The target was a DUF1566 domain-containing protein: YQMGGRLAGNIDWRVSYIVTPRFTDNTDGTVTDNLTGLIWLKNANCIADNTGFDNSGTPNDGMVTWQQALDFVRGLNAALYDCKDGSNGGSAQTDWRMPNYNELLSVFDPSENDPALPTDHPFSNVQAERYWSSSTGVGVNEKDAFVVDPGSGNGTGNPKSMFLYLWPVRGGKSLP

The starting minibinder was: MSIDEKYENLMKYLREVEEELPERPELVIEVAKLFKDILVEEGGYTPEEVEEILKKEFPKGYEILKKAFKELYQ

In silico complex, binder last:
């Protein structure tokens, strides 16, 4: 017996591992992951073309430092940005966050690749490079944050000073 | 969203980050861009009116923000 279902007393948790549809497009620029209850921005690179942070290299590609990703989330919650894709995504909600490592791992399906998502997923702009999580290293690794590679759905640690992608999430369990 | 609501949101955001600005030059540029885009381009404020708002409402960050804001108009 495992997994938090809503069933009481008579549980087959193996059935709850298969959720169809996996994702619901909410038609407001957000997507609900029906397995976890998390709500993601539909545009997985909404930060692109929304900030002046990318002043070097390839401009406006959405790759930012860990701190810049947090700055964008604060601006998103202040309704200062939209994803510029006609969805008005992100501007109607004020509780966006950078996903923690487990949340970011959860959206990917390790049985898929390039990206590790179902073929008919409703997301747009899923990038081929690593995504930031809010989960940081400790001790000698405190300069690092955990990241997930969408190609495989696997994670590792990266220095917070690198330029990587951001995929805001909301809902589910609030983190204190 | 009305211009009045965007104005209030912008002011709230700047208040949240104002103490960070001296140590974060990339954030200063982004804040200046938000003021230009929201207040000048969409809201119809003149650049001079924006500078007066910055001076009045954010005296600690005014000189840094003013410089970044003026550079957007070069």
């Amino acid at each position: 017996y495992q997994m938090g279902g809503r069933l009481a007393g008579n549980i087959d948790w193996r059935v709850s591992y298969i959720v169809t549809p996996r994702f619901t497009d909410n038609t407001d620029g957000t997507v609900t992951d029906n397995l976890t209850g998390l709500i993601w921005l539909k545009n997985a690179n909404c930060i692109a073309d929304n900030t002046g942070f990318d002043n070097s290299g390839t401009p406006n590609d959405g790759m930012v430092t860990w701190q810049q990703a947090l700055d964008f989330v604060r601006g998103l919650n202040a309704a200062l940005y939209d994803c510029k894709d006609g969805s008005n995504g992100g501007s109607a909600q004020t509780d966006w966050r950078m996903p923690n490592y487990n949340e970011l791992l959860s959206v990917f399906d390790p049985s898929e690749n390039d990206p590790a998502l179902p073929t008919d997923h409703p997301f747009s702009n899923v990038q081929a490079e690593r995504y930031w999580s809010s989960s940081t290293g400790v001790g000698v690794n405190e300069k690092d944050a955990f990241v997930v590679d969408p190609g495989s759905g696997n994670g590792t640690g990266n220095p917070k000073s690198m330029f990587l992608y951001l995929w805001p999430v909301r809902g589910g369990k609030s983190l204190p | 969203m009305s211009i009045d609501e965007k104005y209030e949101n912008l002011m709230k955001y700047l208040r949240e980050v104002e103490e960070e600005l001296p140590e974060r030059p990339e954030l200063v540029i982004e804040v200046a861009k938000l003021f230009k885009d929201i207040l000048v381009e969409e809201g119809g404020y003149t650049p001079e009116e924006v500078e007066e708002i910055l001076k009045k409402e954010f005296p600690k960050g005014y000189e840094i923000l003013k410089k970044a804001f003026k550079e957007l108009y070069q």

All structures and outcomes here were predicted by a model, not measured, and real binding may differ.

The first mutant, N9L+G61Y, scored far below the starting sequence. Asn9, in the binder's first helix, had rested against target Ala78 and hydrogen-bonded to its backbone, while Gly61, in the fourth helix, had no consistent partner on the target. The mutant could not be placed reliably. A leucine side chain cannot make that hydrogen bond, but a tyrosine in place of glycine might also have disturbed the fold, so the blame could not be assigned.

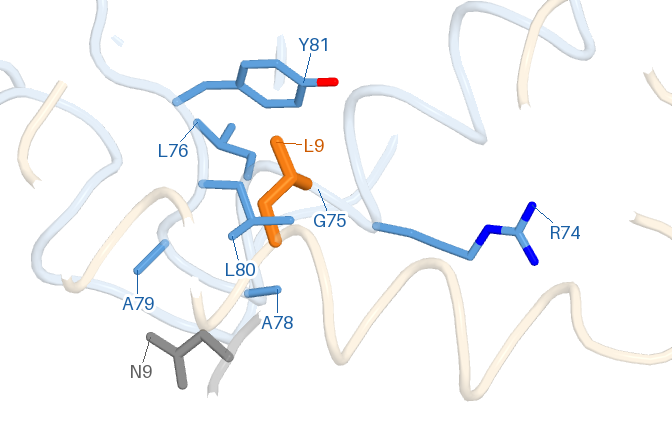
N9L laid onto the earlier pose near target Ala78, Ala79 and Leu80, with the old side chain gray, the new one orange and target residues blue. Dashes in these pictures mark polar contacts in a single prediction; the text follows the consensus of the predictions, so the two can differ.

With K6R, also in the first helix, predicted affinity rose. The binder's Lys6 had only grazed target Leu80, whereas Arg6 hydrogen-bonded to the backbone of target Ala79. Both residues are positive, so the gain probably came from arginine's longer reach and its broad set of donors for a backbone carbonyl. This mutant became the parent sequence.

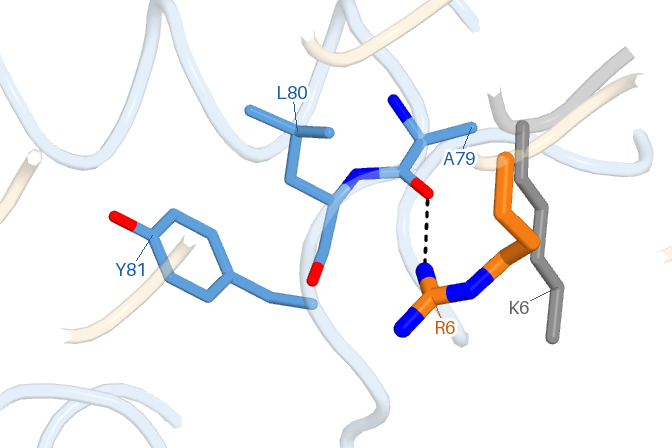
K6R beside target Ala79, Leu80 and Tyr81.

Y13M was strongly disfavored by the calculation. From the binder's first helix, Tyr13 had lain across target Arg74, Gly75, Ala78 and Leu80 and hydrogen-bonded to the backbone of target Asp71. With methionine, no dependable complex emerged. A thin, flexible chain presumably could not cover this stretch of the target as a flat ring did.

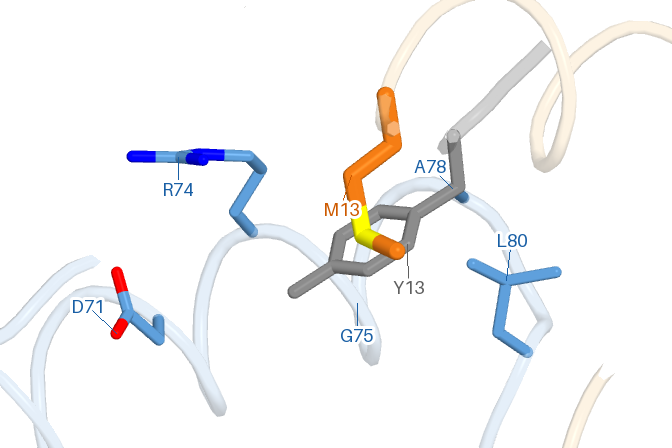
Y13M with target Asp71, Arg74, Gly75, Ala78 and Leu80.

L10F underperformed in silico. Leucine and phenylalanine at this first-helix position both leaned on target Leu80, so the ring found no new partner, and the binder's Tyr13 lost its contact with target Gly75. The added bulk may have nudged the helix out of its close fit.

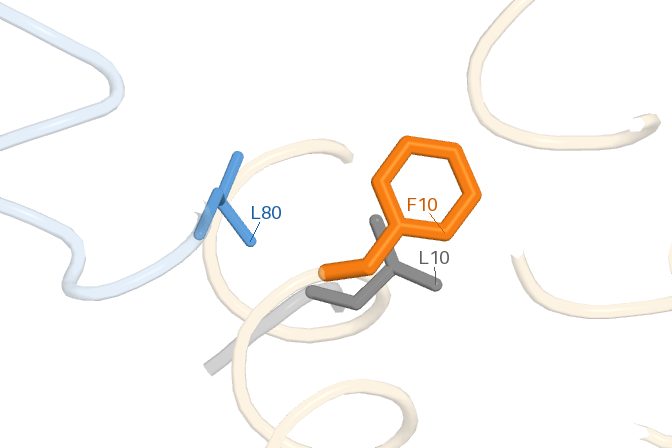
L10F next to target Leu80.

Predicted affinity also fell with E30F, in the binder's second helix. Glu30 had sat against target Thr51, Phe53 and Tyr81, with hydrogen bonds to that tyrosine and to the backbone of target Gly52. Phenylalanine kept only the contact with Phe53. The binder also lost the bond from Arg6 to target Ala79 and the packing of Leu34 against target Leu80, which suggested that a large ring here shifted the wider interface.

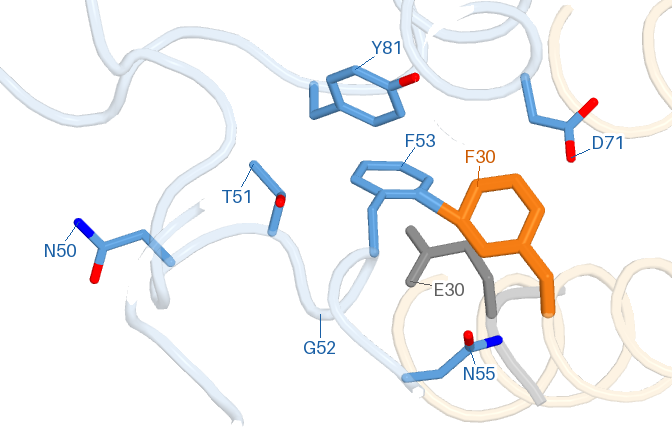
E30F among target Thr51, Gly52, Phe53 and Tyr81.

L34G scored far below the parent sequence. Leu34, in the binder's second helix, had nestled against target Leu80 and Tyr81, and without it the model found no convincing way to dock the binder. Glycine offers no side chain to cover that hydrophobic pair and tends to destabilize helices, and either effect could have mattered.

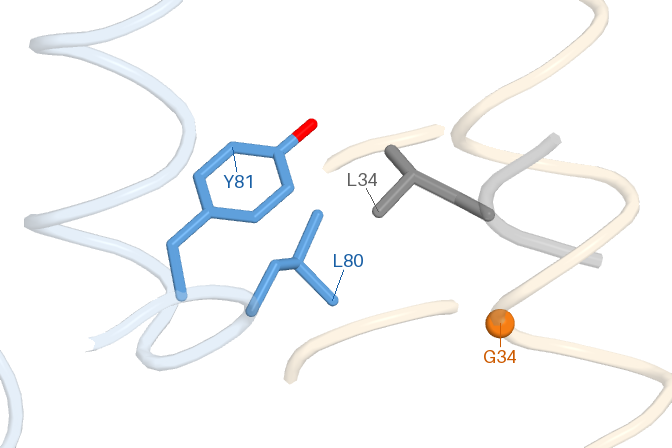
L34G opposite target Leu80 and Tyr81.

E26D raised predicted affinity sharply. Near the start of the binder's second helix, Glu26 had lain against target Phe53, whereas Asp26 hydrogen-bonded to target Gln68. Further along, the binder's Ile38 gained contact with target Leu80, and its Arg24 no longer sat close to the like charge of target Arg74. The shorter side chain seemed to give the same carboxylate a more suitable, polar partner. The parent sequence now carried K6R+E26D.

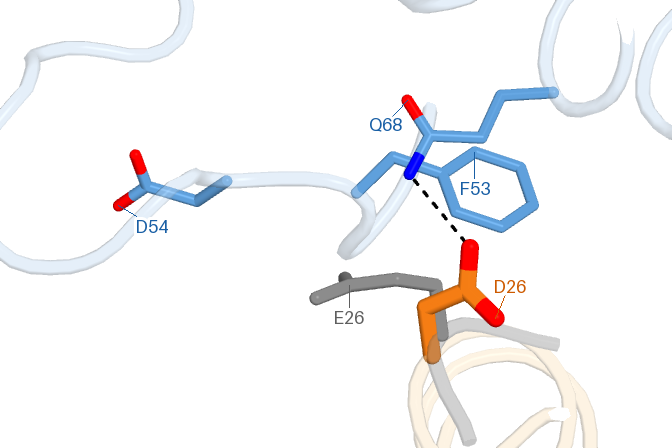
E26D with target Phe53, Asp54 and Gln68.

The calculation heavily disfavored L27I. Leu27, in the binder's second helix, had pressed against target Asp71, and the isoleucine mutant had no trustworthy bound arrangement. The two side chains are alike in size and hydrophobicity, so shape was the likely cause: isoleucine branches next to the backbone and fills space differently.

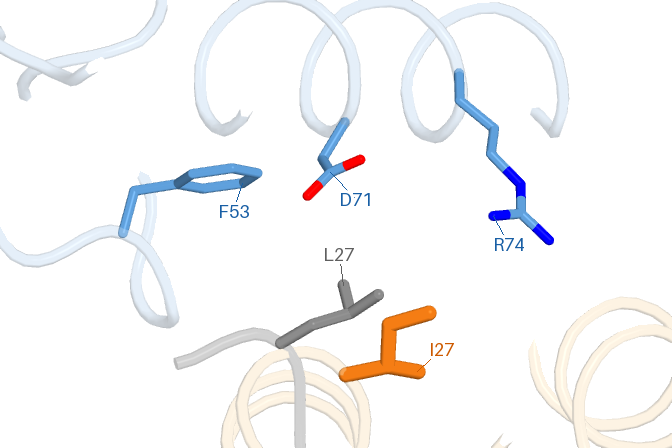
L27I near target Phe53, Asp71 and Arg74.

E30S+K33Q, both in the second helix, outperformed the parent sequence in silico. The binder's Ser30 still touched target Phe53 but gave up the glutamate's other contacts, hydrogen bonds included, while Gln33 lay against target Thr51 and Gly52 as the lysine had. Elsewhere in the binder, Val17 gained contact with target Arg74, Asn9 lost its hold on target Ala78, and Tyr13 lost its hydrogen bond. Like charges also drew closer, binder Arg24 to target Arg74 and binder Asp26 to target Asp71.

These contacts did not readily explain the gain. Neutral side chains may have been cheaper to remove from water, but neither mutation was tested alone. Both were carried forward into the parent sequence.

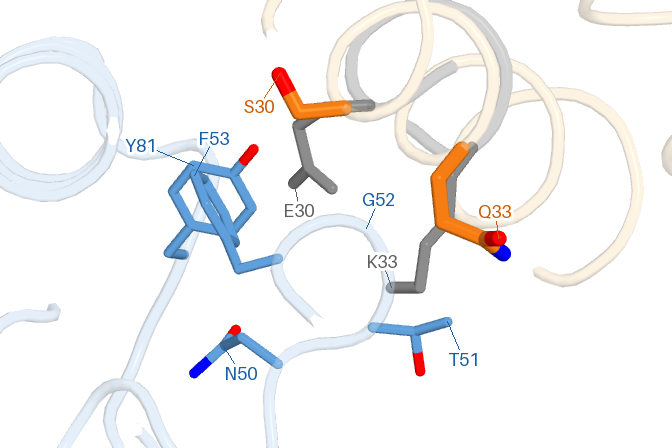
E30S+K33Q beside target Thr51, Gly52, Phe53 and Tyr81.

With L27F+I38V, again in the second helix, predicted affinity fell steeply. Much as before, the binder's Phe27 met target Asp71 and its Val38 brushed target Leu80. Binder Asp37 gained a salt bridge to target Lys84, while binder Val17 parted from target Arg74. The larger ring may have tilted the binder, although these modest changes left the size of the fall unexplained and the two mutations could not be separated.

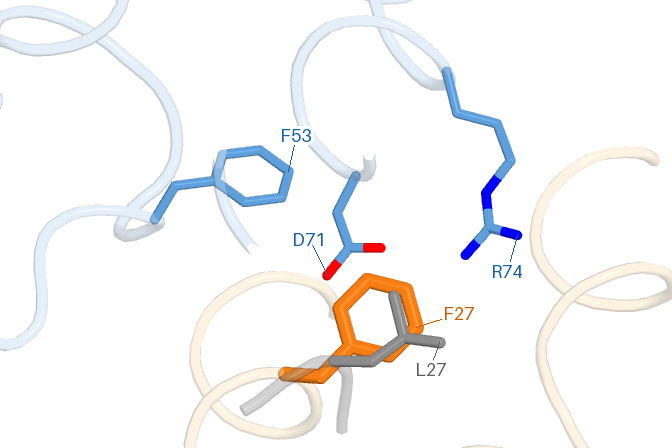
L27F with target Phe53, Asp71 and Arg74.

L10F+L34F underperformed by a wide margin in silico. In the parent sequence, Leu10 had only skimmed target Leu80, while Leu34 had fitted against target Leu80 and Tyr81. The mutant's position on the target was uncertain, perhaps because two rings crowded the same loop. L10F had been unfavorable in an earlier background, but the share due to L34F remained unknown.

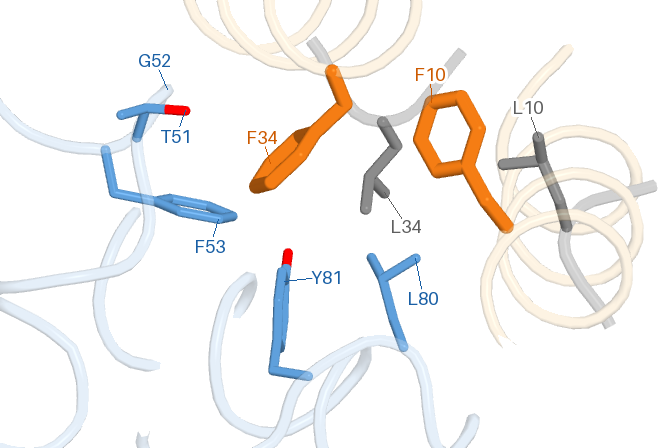
L10F+L34F around target Phe53, Leu80 and Tyr81.

R24K, in the loop between the binder's first two helices, scored far below the parent sequence. Like arginine, lysine lay against target Gln67, formed a salt bridge with target Asp71 and sat near target Arg74. Binder Val17 lost its contact with that arginine, and binder Asp26 moved away from target Asp71. The contacts accounted poorly for so large a drop, but positive charge alone was apparently not enough, and arginine's flat guanidinium group may have paired better with the carboxylate.

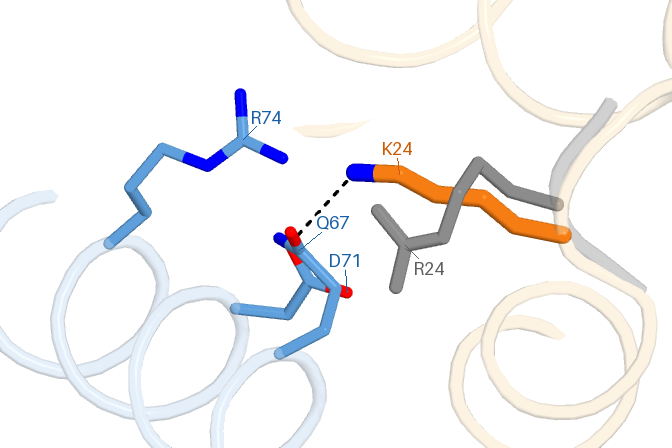
R24K facing target Gln67, Asp71 and Arg74.

L27Q+L34K was likewise strongly disfavored by the calculation. These second-helix leucines had supplied packing, Leu27 against target Asp71 and Leu34 against target Leu80 and Tyr81, and the polar replacements yielded no reliable complex. Lost hydrophobic surface and a charge beside target Leu80 were plausible causes, though either mutation might have dominated.

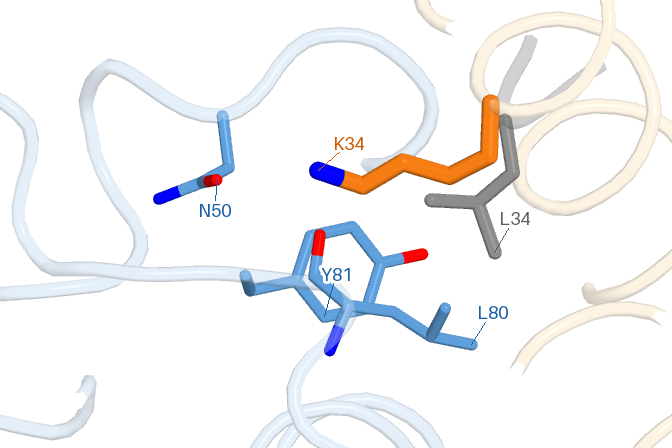
L34K laid onto the earlier pose, with target Asn50, Leu80 and Tyr81.

N9V brought a large fall in predicted affinity. By this point the binder's Asn9 made only glancing contact with target Ala78, Ala79 and Leu80, yet the valine mutant could not be docked with any certainty. Such light contacts did not explain the result. Together with the earlier mutant containing N9L, it hinted that a nonpolar side chain was poorly suited to a spot so near the target's backbone.

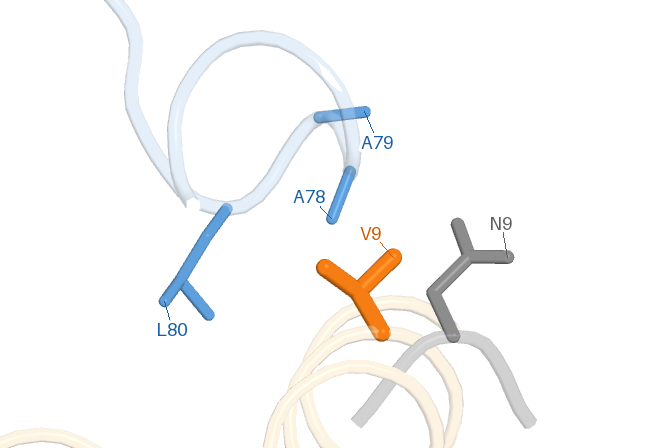
N9V beside target Ala78, Ala79 and Leu80.

R6V scored below the parent sequence. The binder's Arg6 had been hydrogen-bonding to the backbone of both Ala79 and Leu80 on the target, whereas valine, short and without side-chain donors, scarcely reached Leu80. As with lysine at this position, the weaker result probably reflected the absence of those bonds.

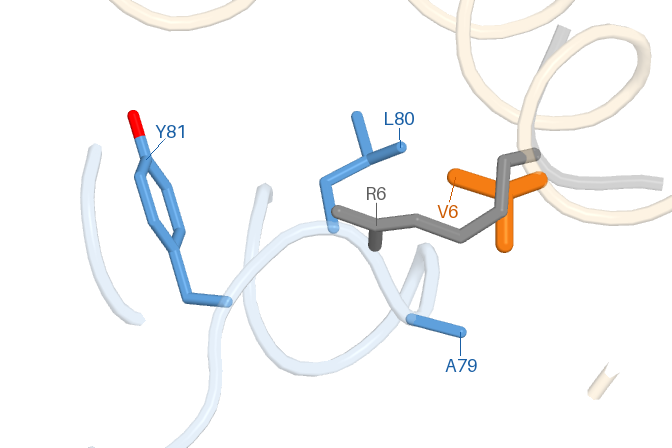
R6V with target Ala79, Leu80 and Tyr81.

R24L greatly underperformed in silico. The binder's loop lost its salt bridge to target Asp71 and its packing against target Gln67, and leucine found no lasting contact in exchange. Binder Asn9 gained packing and a backbone hydrogen bond at target Ala79, but binder Arg6 lost its bond there and binder Val17 left target Arg74. With lysine also disfavored, position 24 appeared to need both the charge and the shape of arginine.

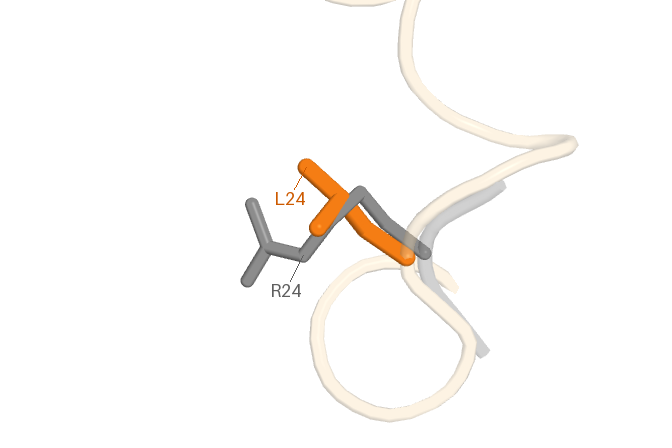
R24L with the old binder laid onto the new pose and no target residue close enough to be drawn.

For S30D+I38V, predicted affinity dropped sharply. The binder's Asp30 kept serine's contact with target Phe53 but brought a negative charge near target Asp71, and Val38 lacked even isoleucine's light touch on target Leu80. Binder Asn9 regained its packing and hydrogen bond at target Ala78, while the binder's Arg6 lost its bond to target Ala79 and its Gln33 left target Thr51. Charge repulsion was a reasonable suspect, but I38V had also been part of another strongly disfavored pair and could not be cleared.

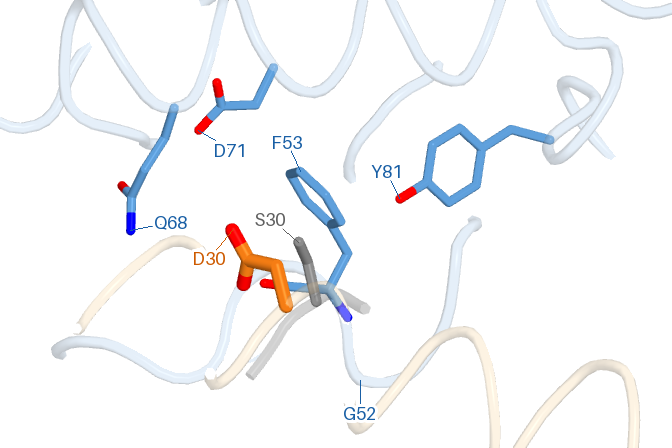
S30D among target Gly52, Phe53, Gln68, Asp71 and Tyr81.

The best design of the series carried K6R+E26D+E30S+K33Q. It scored far above the starting sequence, and its interface was predicted with confidence.

Its sequence was: MSIDERYENLMKYLREVEEELPERPDLVISVAQLFKDILVEEGGYTPEEVEEILKKEFPKGYEILKKAFKELYQ

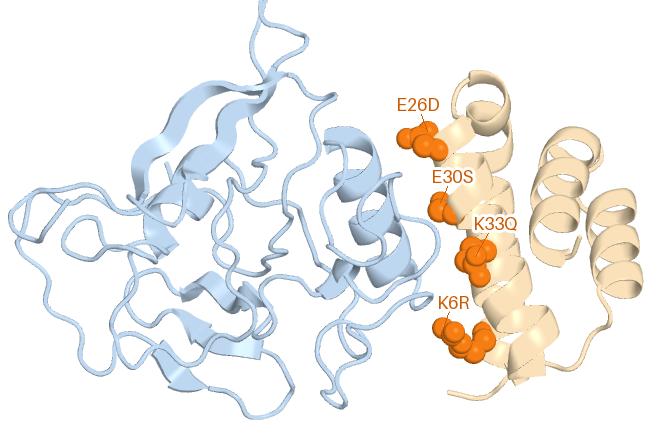
The whole final complex, with the target pale blue, the binder pale orange and the side chains of K6R+E26D+E30S+K33Q as orange spheres.

Taken together, the predictions favored a binder that set two helices against the target's helical stretch from Gln67 to Ala78 and its loops around Phe53 and Leu80. Packing rested on a tyrosine at binder position 13, spread over target Arg74, Ala78 and Leu80, and on leucines at 27 and 34, against target Asp71 and the Leu80 and Tyr81 pair respectively. Around these, the calculation preferred arginine at binder position 6 to reach the target's backbone and arginine at 24 to pair with target Asp71, while binder Val17 and Glu20, never varied, engaged target Arg74. It also preferred the binder to have aspartate over glutamate at 26, asparagine at 9, and the neutral combination of serine at 30 with glutamine at 33.

The predictions argued against phenylalanine at binder positions 10 and 30, against stripping the side chain from 34 or the ring from 13, and against trading the polar residues at 6, 9 and 24 for aliphatic ones. Polar replacements at 27 and 34 and aspartate at 30 were disfavored too, though only within double mutants. Even L27I and R24K carried large predicted costs, so this surface appeared to select for side-chain shape as well as for charge and hydrophobicity.